Side-chain swaps in a minibinder against a MerR-type protein

The target was the HTH merR-type domain-containing protein from bacterium SM23_31.

Target sequence: MENISTDKRKEPIFPIGVAAKMVGVSPSTLRMYETEGLLIPYKTTTKMRLFTEEDLDWIRYIRSLIKKDKLSVEGIRRILSLIPCWKIRNCTPEARKSCAANSANLSPCWTVKNAPEQCGETECRLCSVYRYARQAFDTKKMLADYTNY

Starting binder: SSSEYLKNIDKDEVNSTLDKMEAILNSPVLDEEKWEELLDHIDNLQYIVGDLFLSEEMLKIFEIFRDENISEEDFIKYARKFVKLVRKVINQ

Structure prediction before any mutation:
Amino acid sequence: MENISTDKRKEPIFPIGVAAKMVGVSPSTLRMYETEGLLIPYKTTTKMRLFTEEDLDWIRYIRSLIKKDKLSVEGIRRILSLIPCWKIRNCTPEARKSCAANSANLSPCWTVKNAPEQCGETECRLCSVYRYARQAFDTKKMLADYTNY
Amino acid sequence: SSSEYLKNIDKDEVNSTLDKMEAILNSPVLDEEKWEELLDHIDNLQYIVGDLFLSEEMLKIFEIFRDENISEEDFIKYARKFVKLVRKVINQ
Repeated sequence: MENISTDKRKEPIFPIGVAAKMVGVSPSTLRMYETEGLLIPYKTTTKMRLFTEEDLDWIRYIRSLIKKDKLSVEGIRRILSLIPCWKIRNCTPEARKSCAANSANLSPCWTVKNAPEQCGETECRLCSVYRYARQAFDTKKMLADYTNY
Repeated sequence: SSSEYLKNIDKDEVNSTLDKMEAILNSPVLDEEKWEELLDHIDNLQYIVGDLFLSEEMLKIFEIFRDENISEEDFIKYARKFVKLVRKVINQ
């Protein structure tokens, strides 16, 4: 039995077929969410995709954004691109200037190839920037958290 | 029941997918593209056959698939077992 005192919800246990059934979509839809930059599933050494309970909640939230709030996948990706990754990661001005994410206006930082060395030490899936994704849709709170107003 | 669920499965689609998987598994070289295709087939079959195949044997296979430390050799071995088990159930 692993460390149960922390968070079973972060444990990657659901294969994509099971996850898809649990959230009411197809596996191809979940692969599309990954390809479009909305989702980073855990991958085993053999590249099998596994999902956590937190992942399922995030996918259900994506579905509600599309169905209830009428956002396109591109719209969701653009809102995710507004996450102030440099403030969350406390990037120096020098690291920020050299980071490809600094000029990526339509996609969140975890979709950017050739991340700076600072980001290379943390998997994007586990990064506080990616874990902020759901909160980005409370846009007034995001502004309040990361501006001096 | 399980019999009712099996009646609603597209058996031609499942058997076609199993045939593609066997071709990949029997290939002398498993490059990245074939490996990705194999995984997609496993994923799609798991979705199609879902909860109906929650036998103890199938559950053991999926525990092995999700093992962080599994070798490619062992993964292929259990992918072959997966193919045999699905084919047995679907073509009864």

All structures and binding effects here were computed rather than measured, and the predictions may be mistaken.

The first step was E68→K, in a binder loop. The glutamate had packed against and hydrogen-bonded to target Y42, while its backbone bonded to target T45. The result was an equally good predicted binder, so the starting design remained the reference, the best design so far. Lysine lost the Y42 hydrogen bond but touched target P12 and Y42 and kept backbone bonding to T45, suggesting that the acid was dispensable.

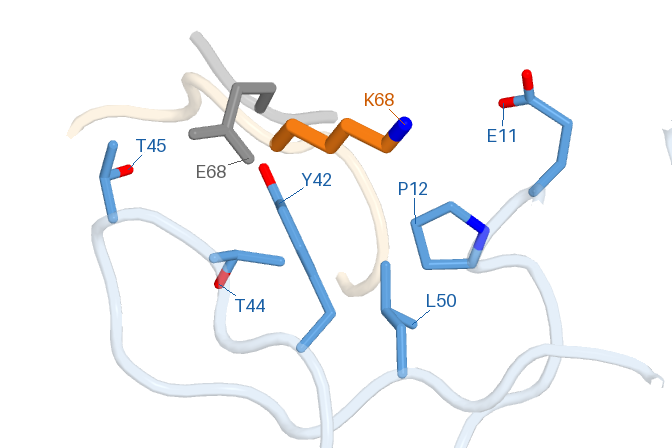
Binder E68→K, old side chain gray and new one orange, with target residues including P12, Y42 and T45 in blue. These views use one predicted model apiece and draw its polar contacts as dashes; the text goes by what most predictions agree on, which may be fewer bonds.

S71→L changed a loop serine that only grazed target T46. Predicted binding hardly moved, and the swap was dropped. Leucine found no lasting contact, and a new hydrogen bond from binder Y47 to the target's V25 backbone brought no evident benefit.

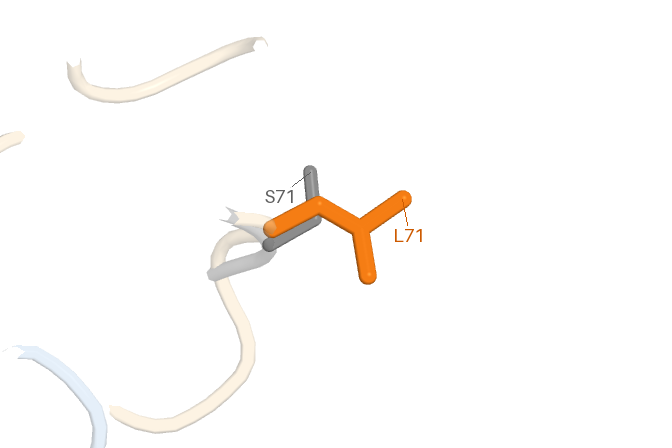
Binder S71→L, with no target residue near enough to draw.

Next came I70→H/F75→Q. The backbone of binder loop residue I70 had bonded to target T45, and F75, on helix 5, had rested against target T46 and M48. This was a much poorer predicted binder, with no reliable placement on the target. Losing the phenylalanine's nonpolar packing was a plausible cause, though neither swap was tested alone.

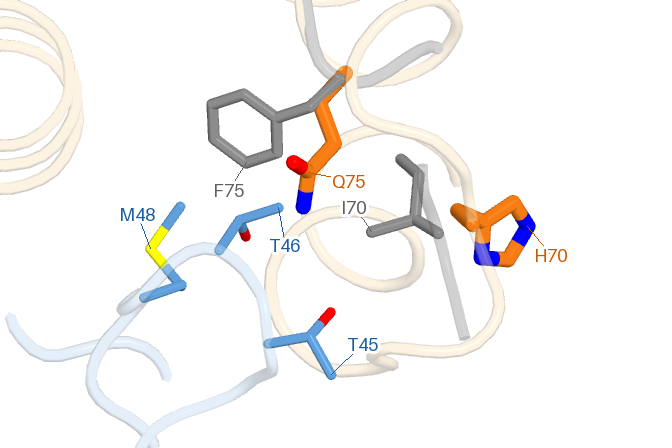
Binder I70→H/F75→Q overlaid on the reference pose, beside target T45, T46 and M48.

L39→Y/F65→W/E68→G/I70→L altered the loop contacts with target Y42 and T45, along with two helical binder residues: L39, against target K47 and M48, and F65, also against M48. The variant came out a far poorer predicted binder, and its position was uncertain. Larger rings may have crowded the methionine, or glycine may have loosened the loop.

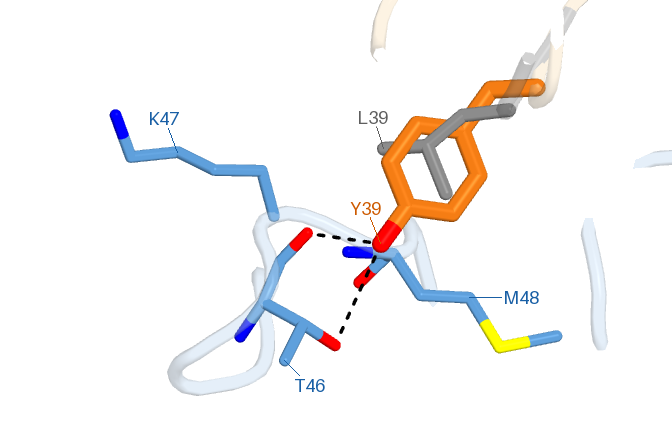
Binder L39→Y with target T46, K47 and M48.

On helix 4, R66→Q replaced an arginine that leaned on target L50. It made neither a better nor a poorer predicted binder and was not kept. Glutamine still met L50, reached target P15 and hydrogen-bonded to the target's I13 backbone, so a positive charge seemed unnecessary here.

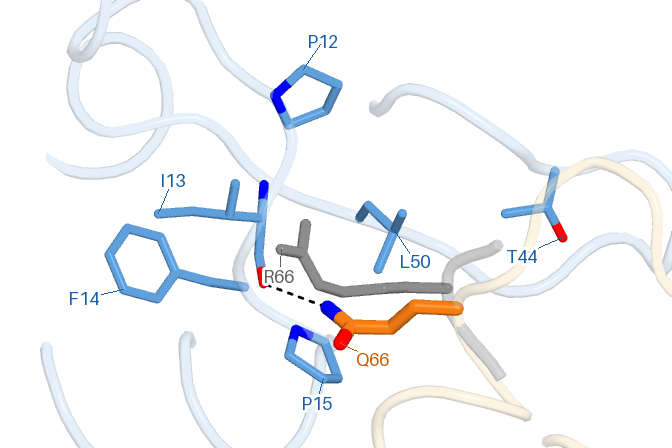
Binder R66→Q near target I13, P15 and L50.

D40→E/Y47→D changed helix 3. Binder D40 had formed a salt bridge with target R31, while Y47 lay across target A20, K21, S26 and P27, its backbone bonded to K21. A much poorer predicted binder resulted, without a dependable model of the complex. Since glutamate preserved the charge at 40, the likelier culprit was trading a broad aromatic ring for a small acid.

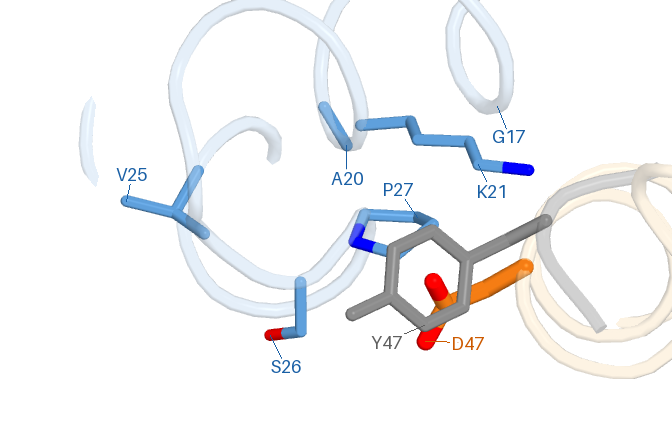
Binder Y47→D among target A20, K21, S26 and P27.

F75→Y added just a hydroxyl to the ring that sat against target T46 and M48. That alone made a far poorer predicted binder. No trustworthy pose emerged, but the site may lack either room or a hydrogen-bond partner for a polar tip.

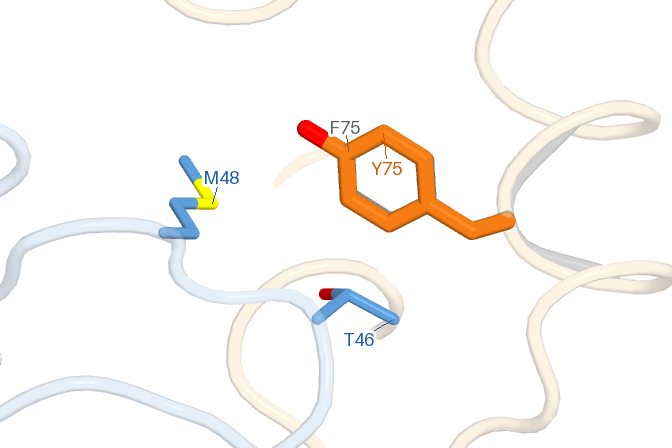
Binder F75→Y beside target T46 and M48.

W35→E replaced a helix 3 tryptophan that covered target T46 and hydrogen-bonded to its backbone. The design was a much poorer predicted binder and could not be placed with confidence. Glutamate offers neither the indole's flat surface nor its hydrogen-bond donor, which probably explained the loss.

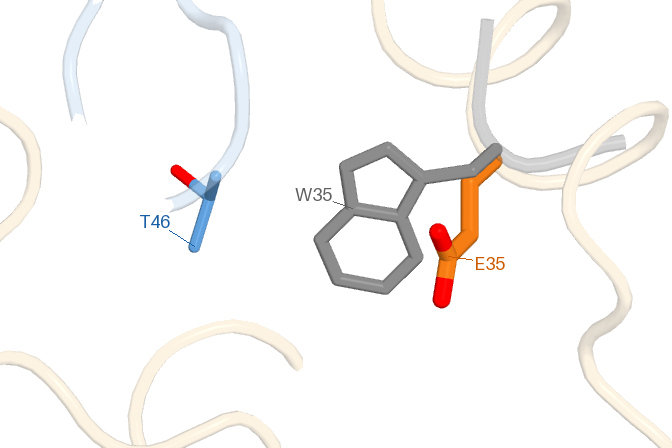
Binder W35→E next to target T46.

In D40→L/F65→Y, the old residues were the aspartate paired with target R31 and the phenylalanine on target M48. The pair gave a poorer predicted binder. Both new side chains still touched those partners, but leucine could not form the salt bridge. That loss was a likely reason, although the tyrosine's hydroxyl could have contributed.

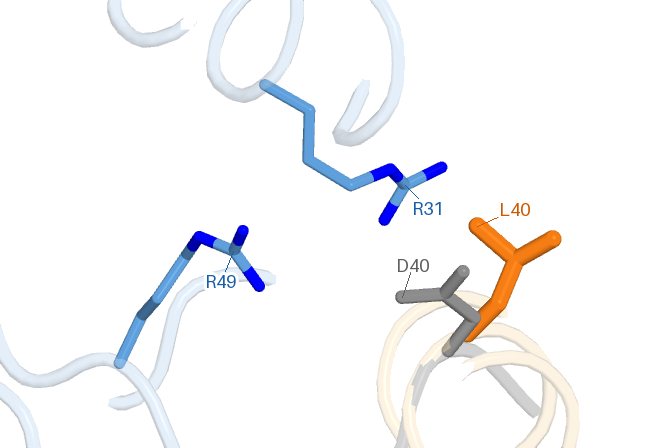
Binder D40→L with target R31 and R49.

Y5→E/R66→K combined a helix 1 position lacking steady target contact with the arginine on target L50. This was a better predicted binder and became the reference. Binder E5 stayed off the target, while K66 touched target P15 as well as L50. Glutamine had also reached P15 without helping, so the contacts did not clearly explain the gain.

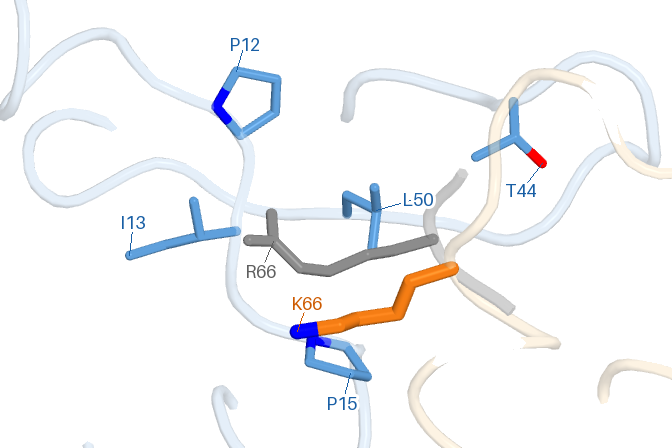
Binder R66→K near target P15 and L50.

From there, E36→Y/D43→N/E68→Y/I70→H was tried. In the new reference, binder E36 formed a salt bridge with target R49, D43 touched target I16, E68 held target Y42 and T45, and I70 brushed target T45 and T46. Together the swaps made a far poorer predicted binder with no settled pose. Removing three acids facing an arginine-bearing surface may have cost attraction, and the added rings may have fitted badly.

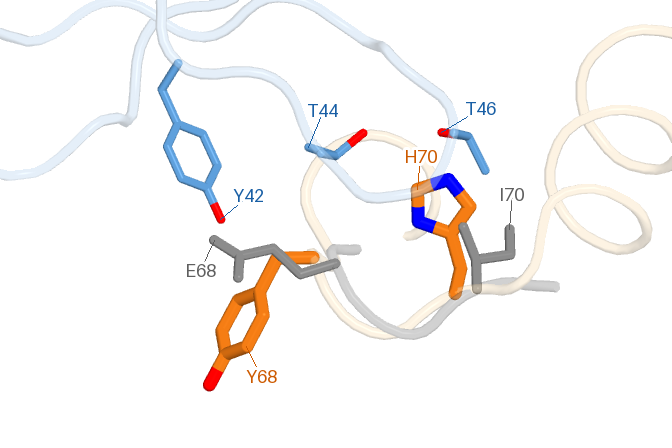
Binder E68→Y/I70→H overlaid on the reference pose, with target Y42, T44 and T46.

E36→P/D40→S/Y47→E/E68→V replaced the acids paired with target R49 and R31, the tyrosine spanning the target's G17 to P27 patch, and the glutamate on target Y42. It too was a much poorer predicted binder, its placement unresolved. Lost salt bridges, lost aromatic packing and a proline within helix 3 were all possible causes.

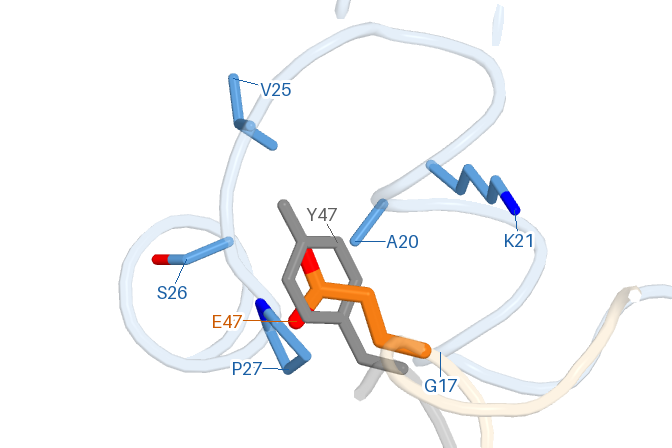
Binder Y47→E among target G17, A20, K21 and P27.

N44→D exchanged a helix 3 amide, hydrogen-bonded to target R31, for an acid of nearly the same shape. The outcome was a far better predicted binder, which took over as the reference. D44 formed a salt bridge with R31, joining binder D40 one helical turn away. Binder Y47 also gained packing and a hydrogen bond to the backbone at target V25. That bond had appeared with S71→L to no effect, so charge pairing with the arginine was the likelier explanation.

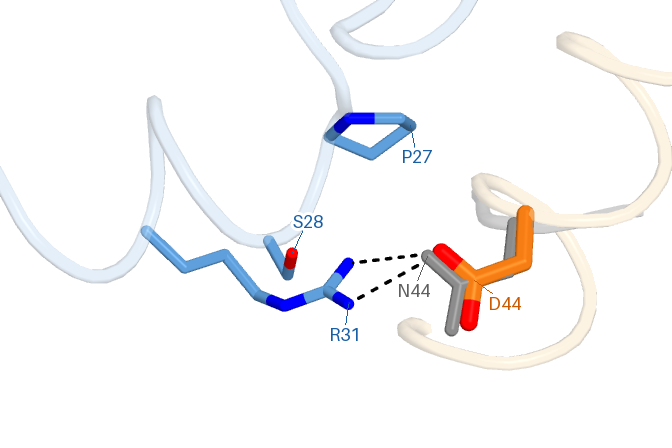
Binder N44→D with target P27, S28 and R31.

The next step, D44→G/Q46→E/Y47→W/F75→R, changed that aspartate, a glutamine on target P15, the tyrosine over the target's G17 to P27 patch and the phenylalanine on target T46 and M48. This proved a much poorer predicted binder, lacking a credible pose. Losing the salt bridge and putting a charge at 75 both fitted earlier results, leaving the other two swaps impossible to judge.

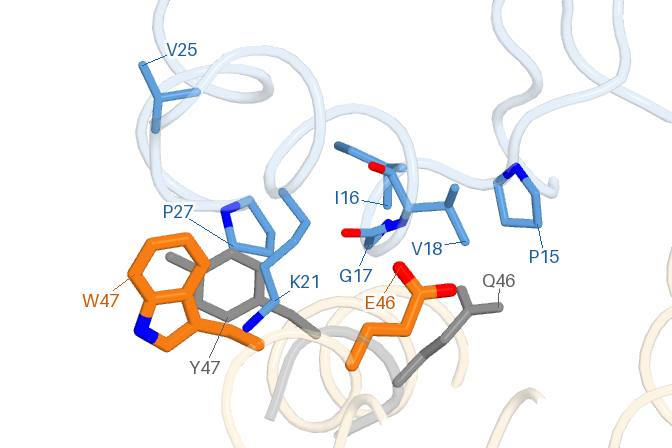
Binder Q46→E/Y47→W overlaid on the reference pose, near target P15, K21, V25 and P27.

S2→N/E37→Q/L54→N/I70→V involved three binder residues with no stable target contact, plus the isoleucine that skimmed target T45 and T46. The combination was a better predicted binder, and all four swaps entered the reference. Valine touched just as lightly and the others still made no steady contact, so the interface offered no explanation.

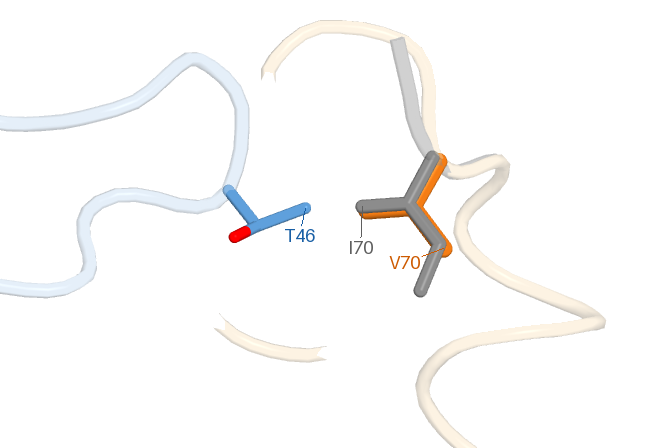
Binder I70→V beside target T46.

S3→E/I9→V changed residues in helix 1 and a nearby loop, neither in regular contact with the target. The variant was a comparable predicted binder, and the reference stood. The new side chains did not engage the target either, probably why little changed.

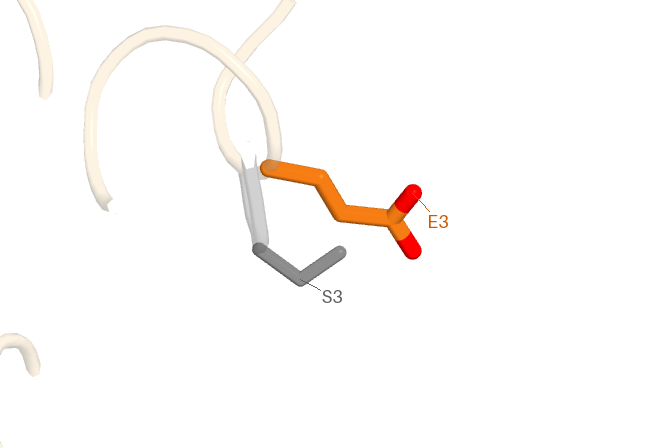
Binder S3→E, with no target residue within drawing range.

E5→Y/D44→N/K66→R/V70→I restored four starting residues. Binder E5 had been off the interface, D44 paired with target R31, K66 against target P15 and L50, and V70 at the edge of target T45 and T46. Going back produced a far poorer predicted binder. Binder R66 traded P15 for a bond to the target's I13 backbone, and binder E32 gained a salt bridge with target K47, but N44 only hydrogen-bonded to R31. Given the effect of N44→D alone, that lost charge probably mattered most.

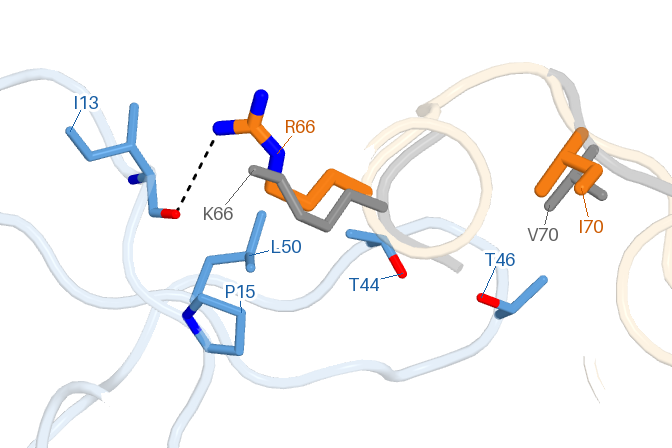
Binder K66→R/V70→I with target I13, P15, T46 and L50.

D40→N/I48→L/K66→Q/F75→N replaced the aspartate now bridging target R31 and R49, an isoleucine just reaching target K21, the lysine on target P15 and L50, and the phenylalanine on target T46 and M48. The result was a much poorer predicted binder that could not be reliably positioned. Glutamine at 66 had been tolerated before, so suspicion fell mainly on the missing acid and ring.

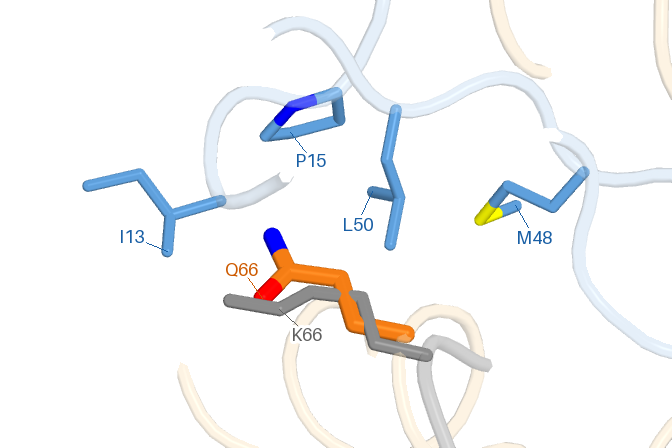
Binder K66→Q near target I13, P15, M48 and L50.

The best design overall carried S2→N/Y5→E/E37→Q/N44→D/L54→N/R66→K/I70→V. It was a far better predicted binder than the start, with a confidently modelled interface.

Final binder: SNSEELKNIDKDEVNSTLDKMEAILNSPVLDEEKWEQLLDHIDDLQYIVGDLFNSEEMLKIFEIFKDENVSEEDFIKYARKFVKLVRKVINQ

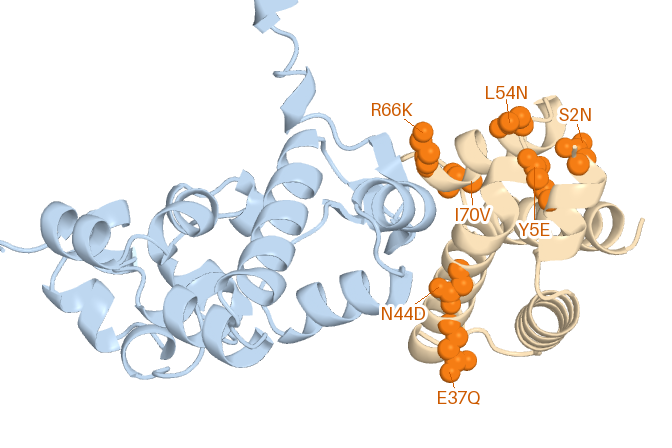
The final complex, target pale blue and binder pale orange, with side chains that differ from the start as orange spheres.

The predictions favored acids on helix 3 facing the target's basic residues: binder D44 with target R31, and D40 with R31 and R49. Binder D51 also paired with target K21, though it was never varied. They favored keeping binder W35 on target T46, nonpolar L39, F65 and F75 around target M48, and Y47 across the target's G17 to P27 patch. The evidence was cleanest for D44, W35 and F75, each tested by a single swap. Binder position 66, against target P15 and L50, accepted several long polar side chains, and position 68 accepted either charge while its backbone held target T45. The changes to avoid, by these predictions, were removing the acids facing R31, replacing W35 or Y47 with an acid, and adding polarity at binder position 75, even a single hydroxyl.